# Nanobody mutations against a bacterial plasmid stabilization protein

Target, a bacterial plasmid stabilization protein: MSYRIEILRSARKQLEKIQESDRNRIIDSIRSLAEKPRPTGSKKLSGRQAWRIRIGSYRVIYEIQDSELIILVVTVGHRREVYR

Starting nanobody, numbered sequentially along the chain: EVQLVESGGGLVQPGGSLRLSCAASGFSFGELYVIGWVRRAPGKGEELVARILPLFGDTSYADSVKGRFTISADISKNTAYLQMNSLRVEDTAVYYCARLLRATSTSPSAYDYWGQGTLVTVSS

The two are predicted to dock like this:
């Protein structure tokens, strides 16, 4: 059974600011987490219950709720912006 | 269960207009899904005529319908629309509402759920 993707309001607003072609690639990568929540190249963030994937110069920070089968997208942005 | 229900098809004269509706259930337009309108005429393949990512309002159109068709969505009603203006005989087809798996795809084969279709006939 695949995971459900949920997006925090702040992450949705971040996606709205990203150029459409980049946004589409990021969205496809986020949706792929439903089938594989810890894909090759993902990294667990130190000191958090959160994970990161890379799409070009962009990063997606997300949380995995394995018991509820939920992926919660918390932050989307350029690599220099998502850690601040 | 995911369902897509089309309505609004019918018979119209060349140069006329129609508005198609697609009511969705089993998922929300507030999620990261793309909705498209695909048409099939007798003896022809499938053509993706328009698509929208409702959450962000991103749209794209086939060259054959640019400037004549407009896709839109109302998230609160979980419904997508296709406004078809300046209709031509070659627009005659069954029009399907479909959910697209990939935001980057333009291929009709990338859809995972389809409606039953609504017939649009353009003739004098």
């Amino acid at each position: 059974m695949s995971y459900r993707i949920e997006i925090l309001r702040s992450a949705r607003k971040q996606l709205e600011k990203i150029q459409e072609s980049d946004r589409n690639r990021i969205i496809d990568s986020i949706r792929s987490l439903a089938e594989k929540p810890r894909p090759t190249g993902s990294k667990k963030l130190s000191g958090r219950q959160a994970w990161r994937i890379r799409i070009g110069s962009y990063r997606v920070i997300y949380e995995i709720q394995d018991s509820e089968l939920i992926i919660l997208v918390v932050t989307v942005g350029h690599r220099r912006e998502v850690y601040r | 269960e995911v369902q897509l229900v089309e309505s609004g098809g019918g018979l119209v004269q060349p140069g006329g207009s129609l508005r198609l509706s697609c009511a969705a259930s089993g998922f929300s337009f507030g999620e990261l899904y793309v909705i498209g309108w695909v048409r099939r005429a007798p003896g022809k393949g499938e053509e993706l005529v328009a698509r929208i990512l409702p959450l962000f309002g991103d749209t794209s159109y086939a060259d054959s319908v640019k400037g004549r068709f407009t896709i839109s969505a109302d998230i609160s009603k979980n419904t997508a629309y296709l406004q078809m203006n300046s209709l031509r005989v070659e627009d005659t087809a069954v029009y399907y509402c479909a959910r697209l798996l990939r935001a980057t795809s333009t291929s009709p084969s990338a859809y995972d759920y389809w409606g039953q279709g609504t017939l649009v006939t353009v003739s004098s």

All structures and binding effects were computed, not measured.

## First contacts: the CDR loops and target Arg31

Mutant 1 introduced Phe56Leu and Leu100Gln into the starting nanobody, our first template. Phe56 in CDR2 lay against target Arg12, Leu15, Glu16, Arg23 and Ile27, while Leu100 in CDR3 had no consistent partner. Our calculations indicated that the pair was roughly neutral toward complex formation, so the template stayed. The smaller Leu56 retained only Arg12 and Arg23, a loss possibly offset by a backbone hydrogen bond between Gln100 and target Arg31.

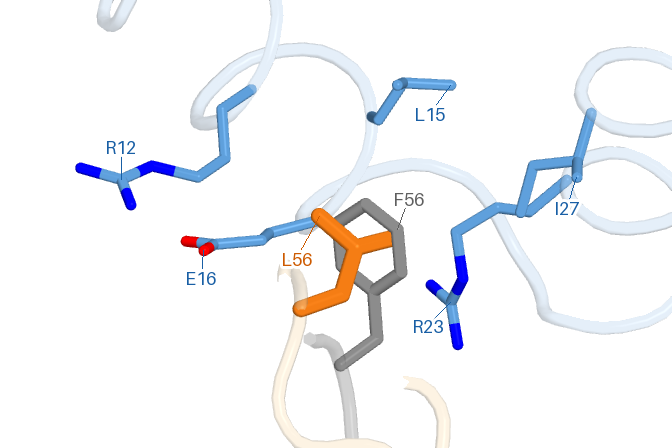
Phe56Leu near target Arg12, Leu15 and Arg23, with the old side chain gray, the new one orange and target residues blue. Here and below, any dashes link polar atoms that lie close in one sampled model; the text goes by what most predictions agree on, which may be fewer bonds.

Mutant 2 carried Leu32Tyr and Tyr33Phe in CDR1. Leu32 nestled against target Ile7, Ile27, Ile30 and Arg31, and Tyr33 also touched Arg31. In our computational screen, these mutations were predicted to weaken binding. No reliable complex emerged. Tyrosine may have been too bulky for the isoleucine patch, though losing the Tyr33 hydroxyl could also have mattered.

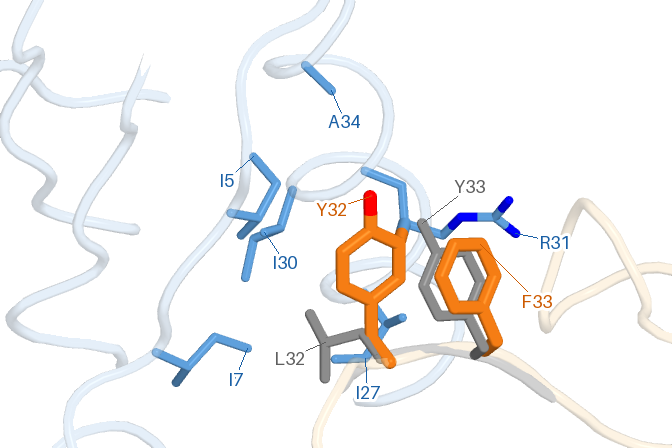
Leu32Tyr and Tyr33Phe near target Ile7, Ile27, Ile30 and Arg31.

Mutant 3 combined Leu101Ala and Arg102Tyr in CDR3. Leu101 shared a backbone hydrogen bond with target Arg31, and Arg102 rested on target Asp28. What the pair produced was tighter predicted binding, and it became the template. Tyr102 reached both Asp28 and Arg31, Ala101 only grazed Arg31, and binder Leu55 gained a backbone hydrogen bond to target Arg12. The ring's wider coverage or the smaller alanine could have helped.

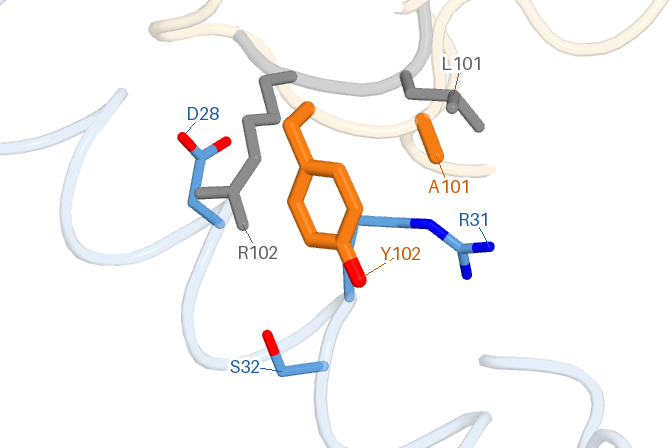
Leu101Ala and Arg102Tyr beside target Asp28, Arg31 and Ser32.

Mutant 4 paired Leu32Phe, on the target's isoleucine patch, with Asp58Ser in CDR2. Asp58 formed a salt bridge with target Arg23 while lying against the like-charged target Glu20. The computed outcome was a large loss of binding. The nanobody could not be placed reliably, perhaps because the ring crowded the patch, the salt bridge was gone, or both.

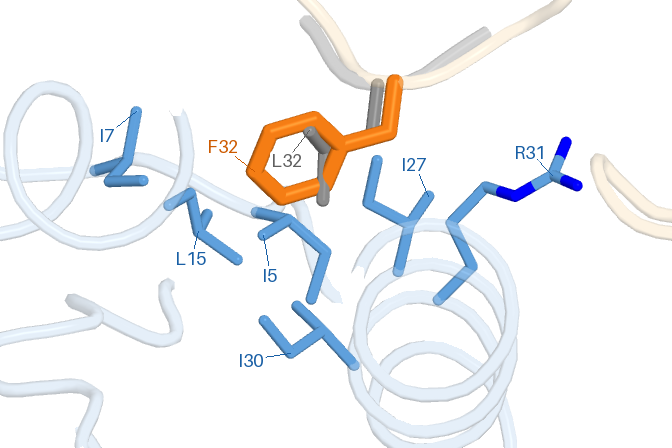
Leu32Phe among target Ile7, Leu15, Ile27 and Ile30.

Mutant 5 carried Tyr33Glu and Ala103His. In this template Tyr33 touched and hydrogen-bonded to target Arg31, while Ala103 met target Asn24 and made a backbone hydrogen bond to target Asp28. The predicted effect was unfavorable for binding. Glu33 scarcely reached Arg31 despite its opposite charge, and His103 only brushed target Ser32 and Glu35. Some contacts formed elsewhere, but binder Tyr102 and Thr104 each lost an interaction with Asp28, suggesting that histidine displaced CDR3.

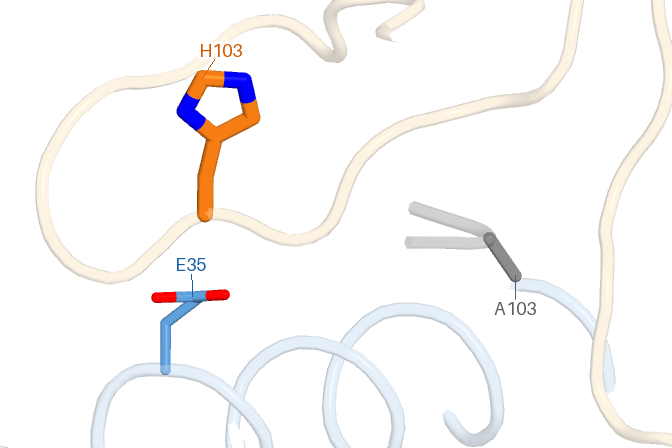
Ala103His near target Glu35, with the old binder laid onto the new pose.

Mutant 6 revisited Phe56Leu, now with Tyr102Asp. Phe56 covered target Leu15, Glu16, Arg23 and Ile27, and Tyr102 spanned target Asp28 and Arg31. With these mutations, modelled binding appeared greatly diminished, and no dependable arrangement was found. Since Leu56 had been tolerated in mutant 1, repulsion between Asp102 and target Asp28 seemed a likely contributor.

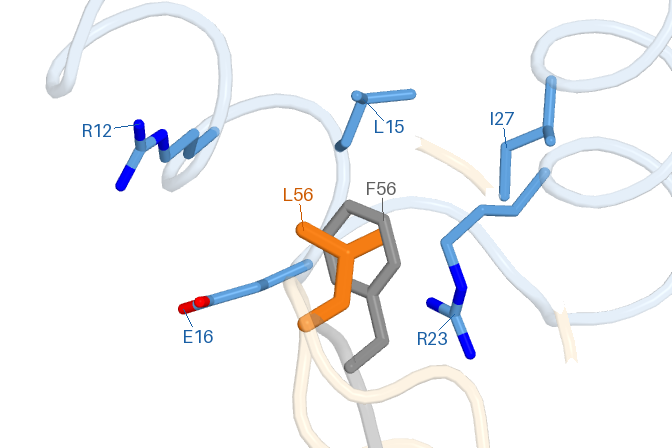
Phe56Leu facing target Leu15, Glu16, Arg23 and Ile27.

Mutant 7 combined Glu31Gln in CDR1 with Tyr102Arg. Binder Glu31 lay against target Arg4, and Tyr102 against target Asp28 and Arg31. Our calculations indicated little effect on complex formation, and we kept the template. Gln31 only skimmed target Arg4 and Ile5, while Arg102 held Asp28 alone. Binder Leu100 and Ala101 gained backbone hydrogen bonds to Arg31, possibly compensating. Tyrosine therefore seemed dispensable at position 102.

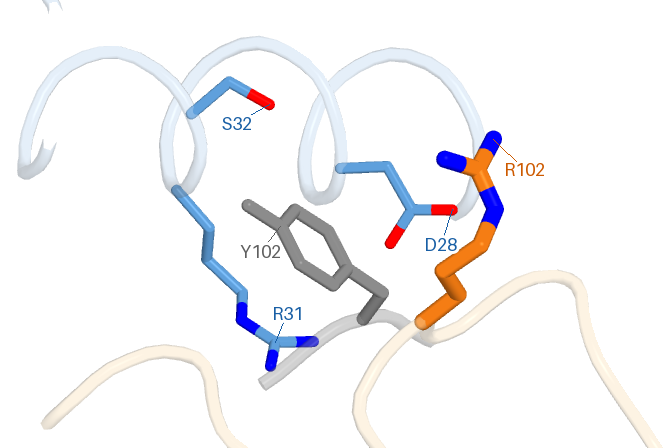
Tyr102Arg beside target Asp28, Arg31 and Ser32.

## Around target Arg23 and Ile27

Mutant 8 carried Phe56Asp and Asp58Tyr, replacing the ring on target Leu15 and Ile27 and the acid paired with target Arg23. The pair was predicted to weaken binding severely. The model gave no trustworthy contacts. Plausibly, aspartate was ill suited to a partly nonpolar site beside target Glu16, and tyrosine could not replace the salt bridge.

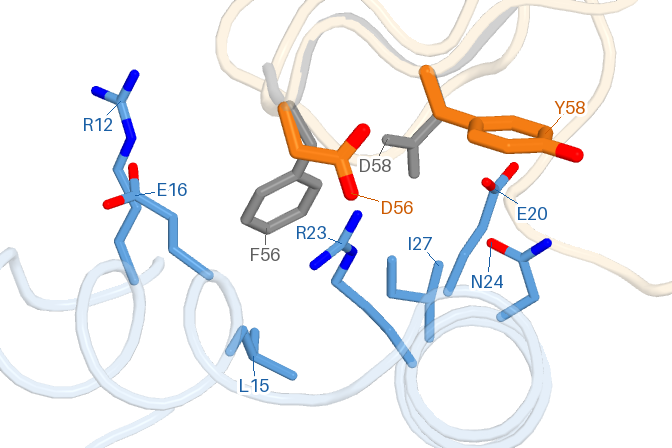
Phe56Asp and Asp58Tyr, laid onto the template's pose, near target Leu15, Glu16, Glu20 and Arg23.

Mutant 9 introduced Leu32Val and Ala103Ser. Leu32 sat on the target isoleucines, and Ala103 against target Asn24 and Asp28. What these mutations produced was much weaker predicted binding, with the nanobody's position uncertain. The shorter, branched valine may have fallen short of the patch, or the serine hydroxyl may have disturbed a close fit.

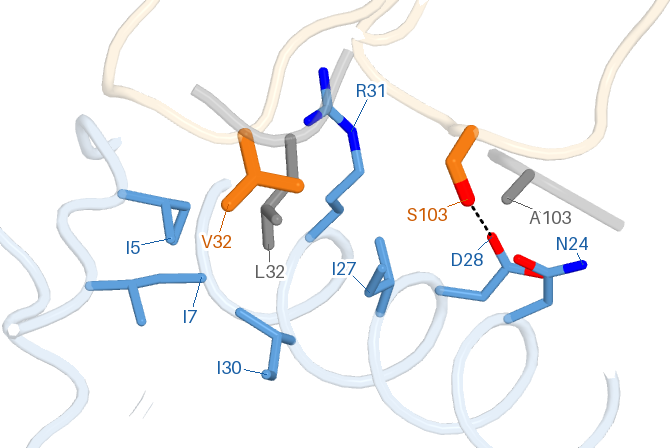
Leu32Val and Ala103Ser near target Ile7, Asn24, Ile27, Asp28 and Ile30.

Mutant 10 paired Phe56Leu with Tyr102Glu, changing the ring beside target Leu15 and Arg23 and the ring over target Asp28 and Arg31. The computed outcome was a steep loss of binding, without a well-defined complex. As in mutant 6, an acid near target Asp28 was the suspect, although neither acid was tested without Leu56.

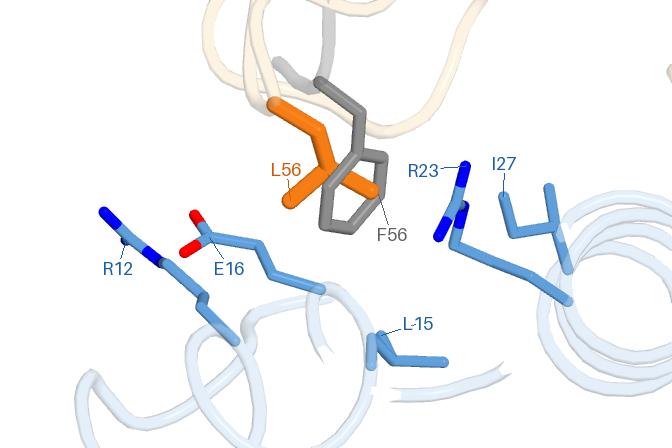
Phe56Leu among target Arg12, Leu15, Glu16, Arg23 and Ile27.

Mutant 11 carried Asp58Thr and Ala101Trp. Asp58 paired with target Arg23, whereas Ala101 hardly met target Arg31. The predicted effect was strongly unfavorable, and the new contacts could not be assigned. Threonine lacked the charge for a salt bridge, and tryptophan may have been too large for its place in CDR3.

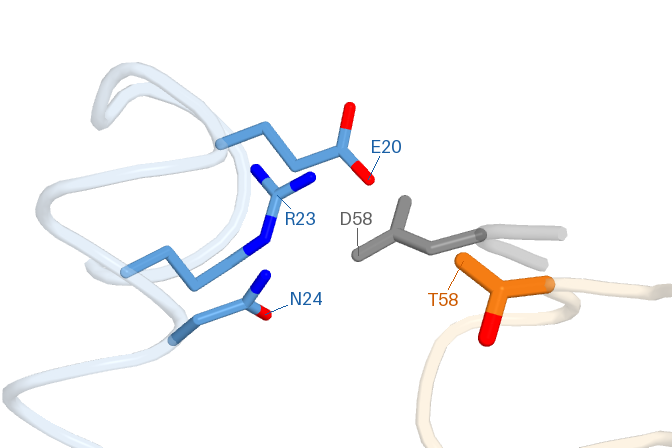
Asp58Thr beside target Glu20, Arg23 and Asn24.

Mutant 12 combined Phe56Asn and Thr104Ile. Phe56 occupied the site around target Leu15 and Ile27. Thr104 touched target Asn24 and held target Asp28 through side-chain and backbone hydrogen bonds. With both mutations present, modelled binding appeared sharply reduced, and no convincing interface formed. Asparagine probably offered too little nonpolar surface, while isoleucine had no hydroxyl to offer Asp28.

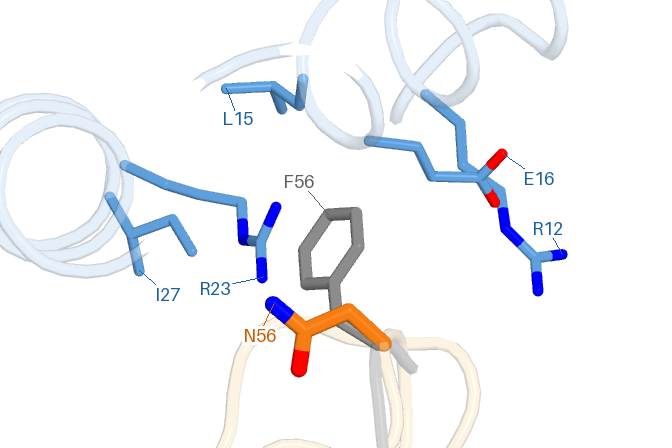
Phe56Asn, laid onto the template's pose, near target Leu15, Arg23 and Ile27.

Mutant 13 introduced Leu55Trp and Asp58His in CDR2. Leu55 leaned on target Arg12 and shared a backbone hydrogen bond with it, and Asp58 bridged to target Arg23. Our calculations indicated that the pair strongly disfavored complex formation. The geometry was unresolved, leaving tryptophan's bulk and the missing negative charge as possible causes.

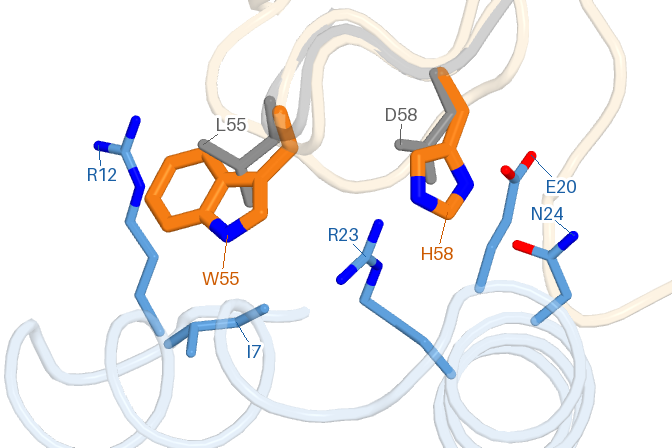
Leu55Trp and Asp58His, laid onto the template's pose, near target Arg12, Glu20 and Arg23.

## Along the target helix from Asn24 to Arg31

Mutant 14 carried Leu53Phe and Tyr102Lys. Leu53 in CDR2 only grazed target Asn24 and Ile27, and Tyr102 covered target Asp28 and Arg31. In our screen, the pair was predicted to strengthen binding, and it became the template. Phe53 settled against Ile27, Lys102 kept Asp28, and binder Ala101 gained a backbone hydrogen bond to Arg31. The larger Phe53 may have filled a gap. Lysine's charge may also have suited Asp28, although no salt bridge was seen.

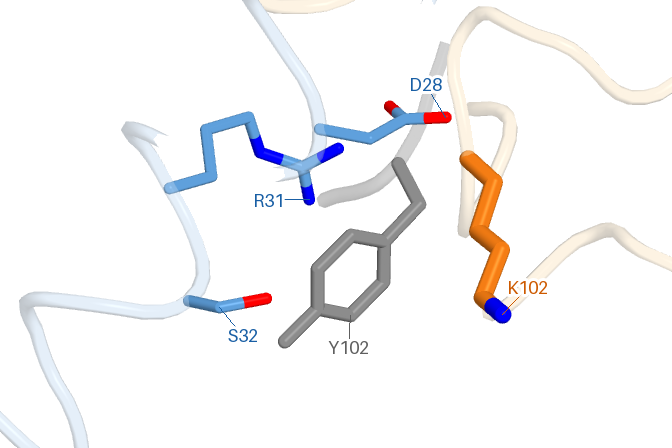
Tyr102Lys beside target Asp28, Arg31 and Ser32.

Mutant 15 paired Phe56Thr with Ala103Arg. Phe56 still covered target Leu15, Glu16, Arg23 and Ile27, and Ala103 now made backbone hydrogen bonds to target Asn24 and Asp28. The mutations produced far weaker predicted binding and no credible placement. Threonine probably underfilled the aromatic site, and arginine may not have fitted where the loop ran close to the helix.

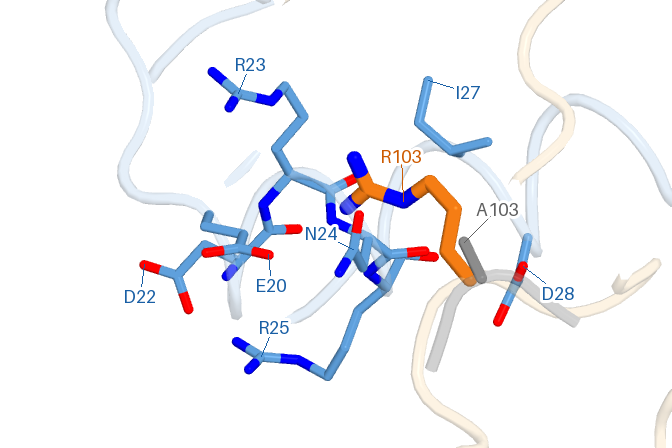
Ala103Arg, laid onto the template's pose, near target Asn24, Ile27 and Asp28.

Mutant 16 combined Asp58Tyr and Thr104Leu. Asp58 paired with target Arg23, while Thr104 touched target Asn24 and Arg25 and hydrogen-bonded to target Asp28. The computed outcome was a large loss of binding. The structure was too uncertain to read, but neither new side chain could reproduce the old one's polar interaction, which may explain the result.

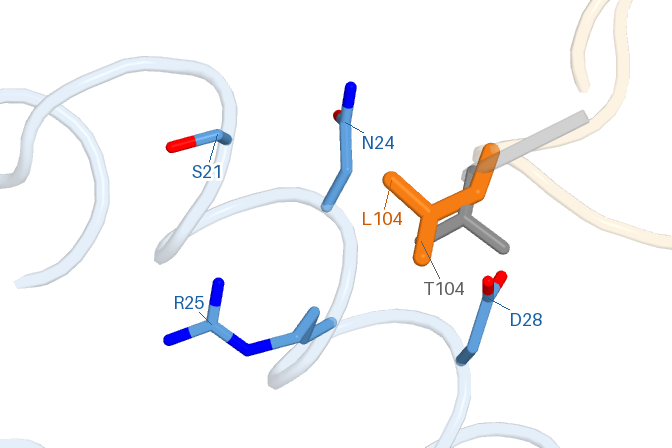
Thr104Leu among target Ser21, Asn24, Arg25 and Asp28.

Mutant 17 introduced Lys102Tyr and Ala103Pro. Lys102 rested on target Asp28, and Ala103 made backbone hydrogen bonds to target Asn24 and Asp28. The predicted effect was favorable, and this mutant became the template. Tyr102 again spanned target Asp28 and Arg31, and Pro103 fitted against target Asn24 and Ile27. The hydrogen bonds at position 103 disappeared, as did binder Leu32's packing against target Ile7, Ile30 and Arg31. Proline's compact nonpolar ring may have compensated while stiffening the loop, but its contribution was not separated from tyrosine's.

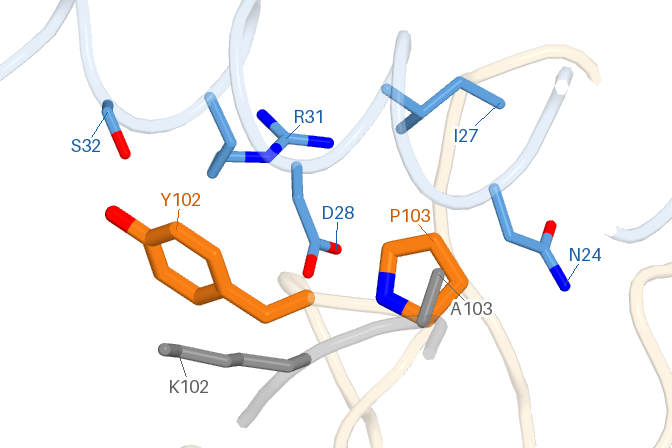
Lys102Tyr and Ala103Pro along target Asn24, Ile27, Asp28 and Arg31.

Mutant 18 carried Ala101Asp and Thr104Tyr. Ala101 touched target Arg31 and shared a backbone hydrogen bond with it, and Thr104 engaged target Asn24, Arg25 and Asp28. With these mutations, modelled binding appeared much diminished, and the complex was poorly defined. Aspartate added negative charge to a loop facing Asp28, and tyrosine probably could not put its hydroxyl where threonine's had been.

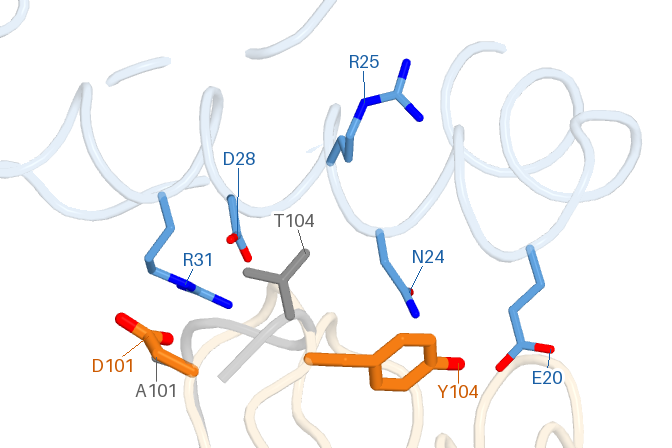
Ala101Asp and Thr104Tyr, laid onto the template's pose, near target Asn24, Arg25, Asp28 and Arg31.

## The whole interface

Mutant 17 was the best design, differing from the start by Leu53Phe, Leu101Ala, Arg102Tyr and Ala103Pro. It was predicted to bind far better than the starting nanobody, and its interface was modelled with confidence.

Final nanobody: EVQLVESGGGLVQPGGSLRLSCAASGFSFGELYVIGWVRRAPGKGEELVARIFPLFGDTSYADSVKGRFTISADISKNTAYLQMNSLRVEDTAVYYCARLAYPTSTSPSAYDYWGQGTLVTVSS

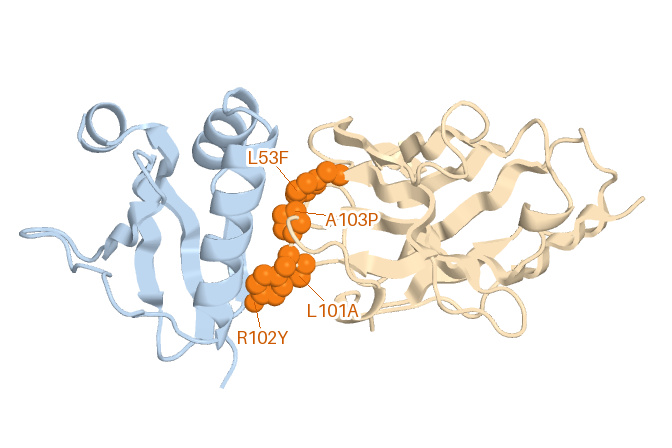
The final complex, with the target pale blue, the binder pale orange and side chains that differ from the start as orange spheres.

The predictions favored nonpolar coverage of target Ile27 by binder Leu32, Phe53, Phe56 and Pro103, with Leu55 against target Arg12. Polar contacts flanked this core: an acid at binder position 58 for target Arg23, and a small hydroxyl-bearing residue at 104 for target Asp28. Near target Arg31, the best design placed Tyr33, a small Ala101 and Tyr102, although arginine and lysine were also accommodated at 102.

The predictions disfavored mutants with acids at binder positions 101 or 102, polar residues at 56, large side chains at 103, or any tested replacement of Leu32, Tyr33, Asp58 or Thr104. Mutants with tryptophan at 55 or 101 also fared poorly. Because every mutant carried two mutations, these preferences for individual positions remain inferences.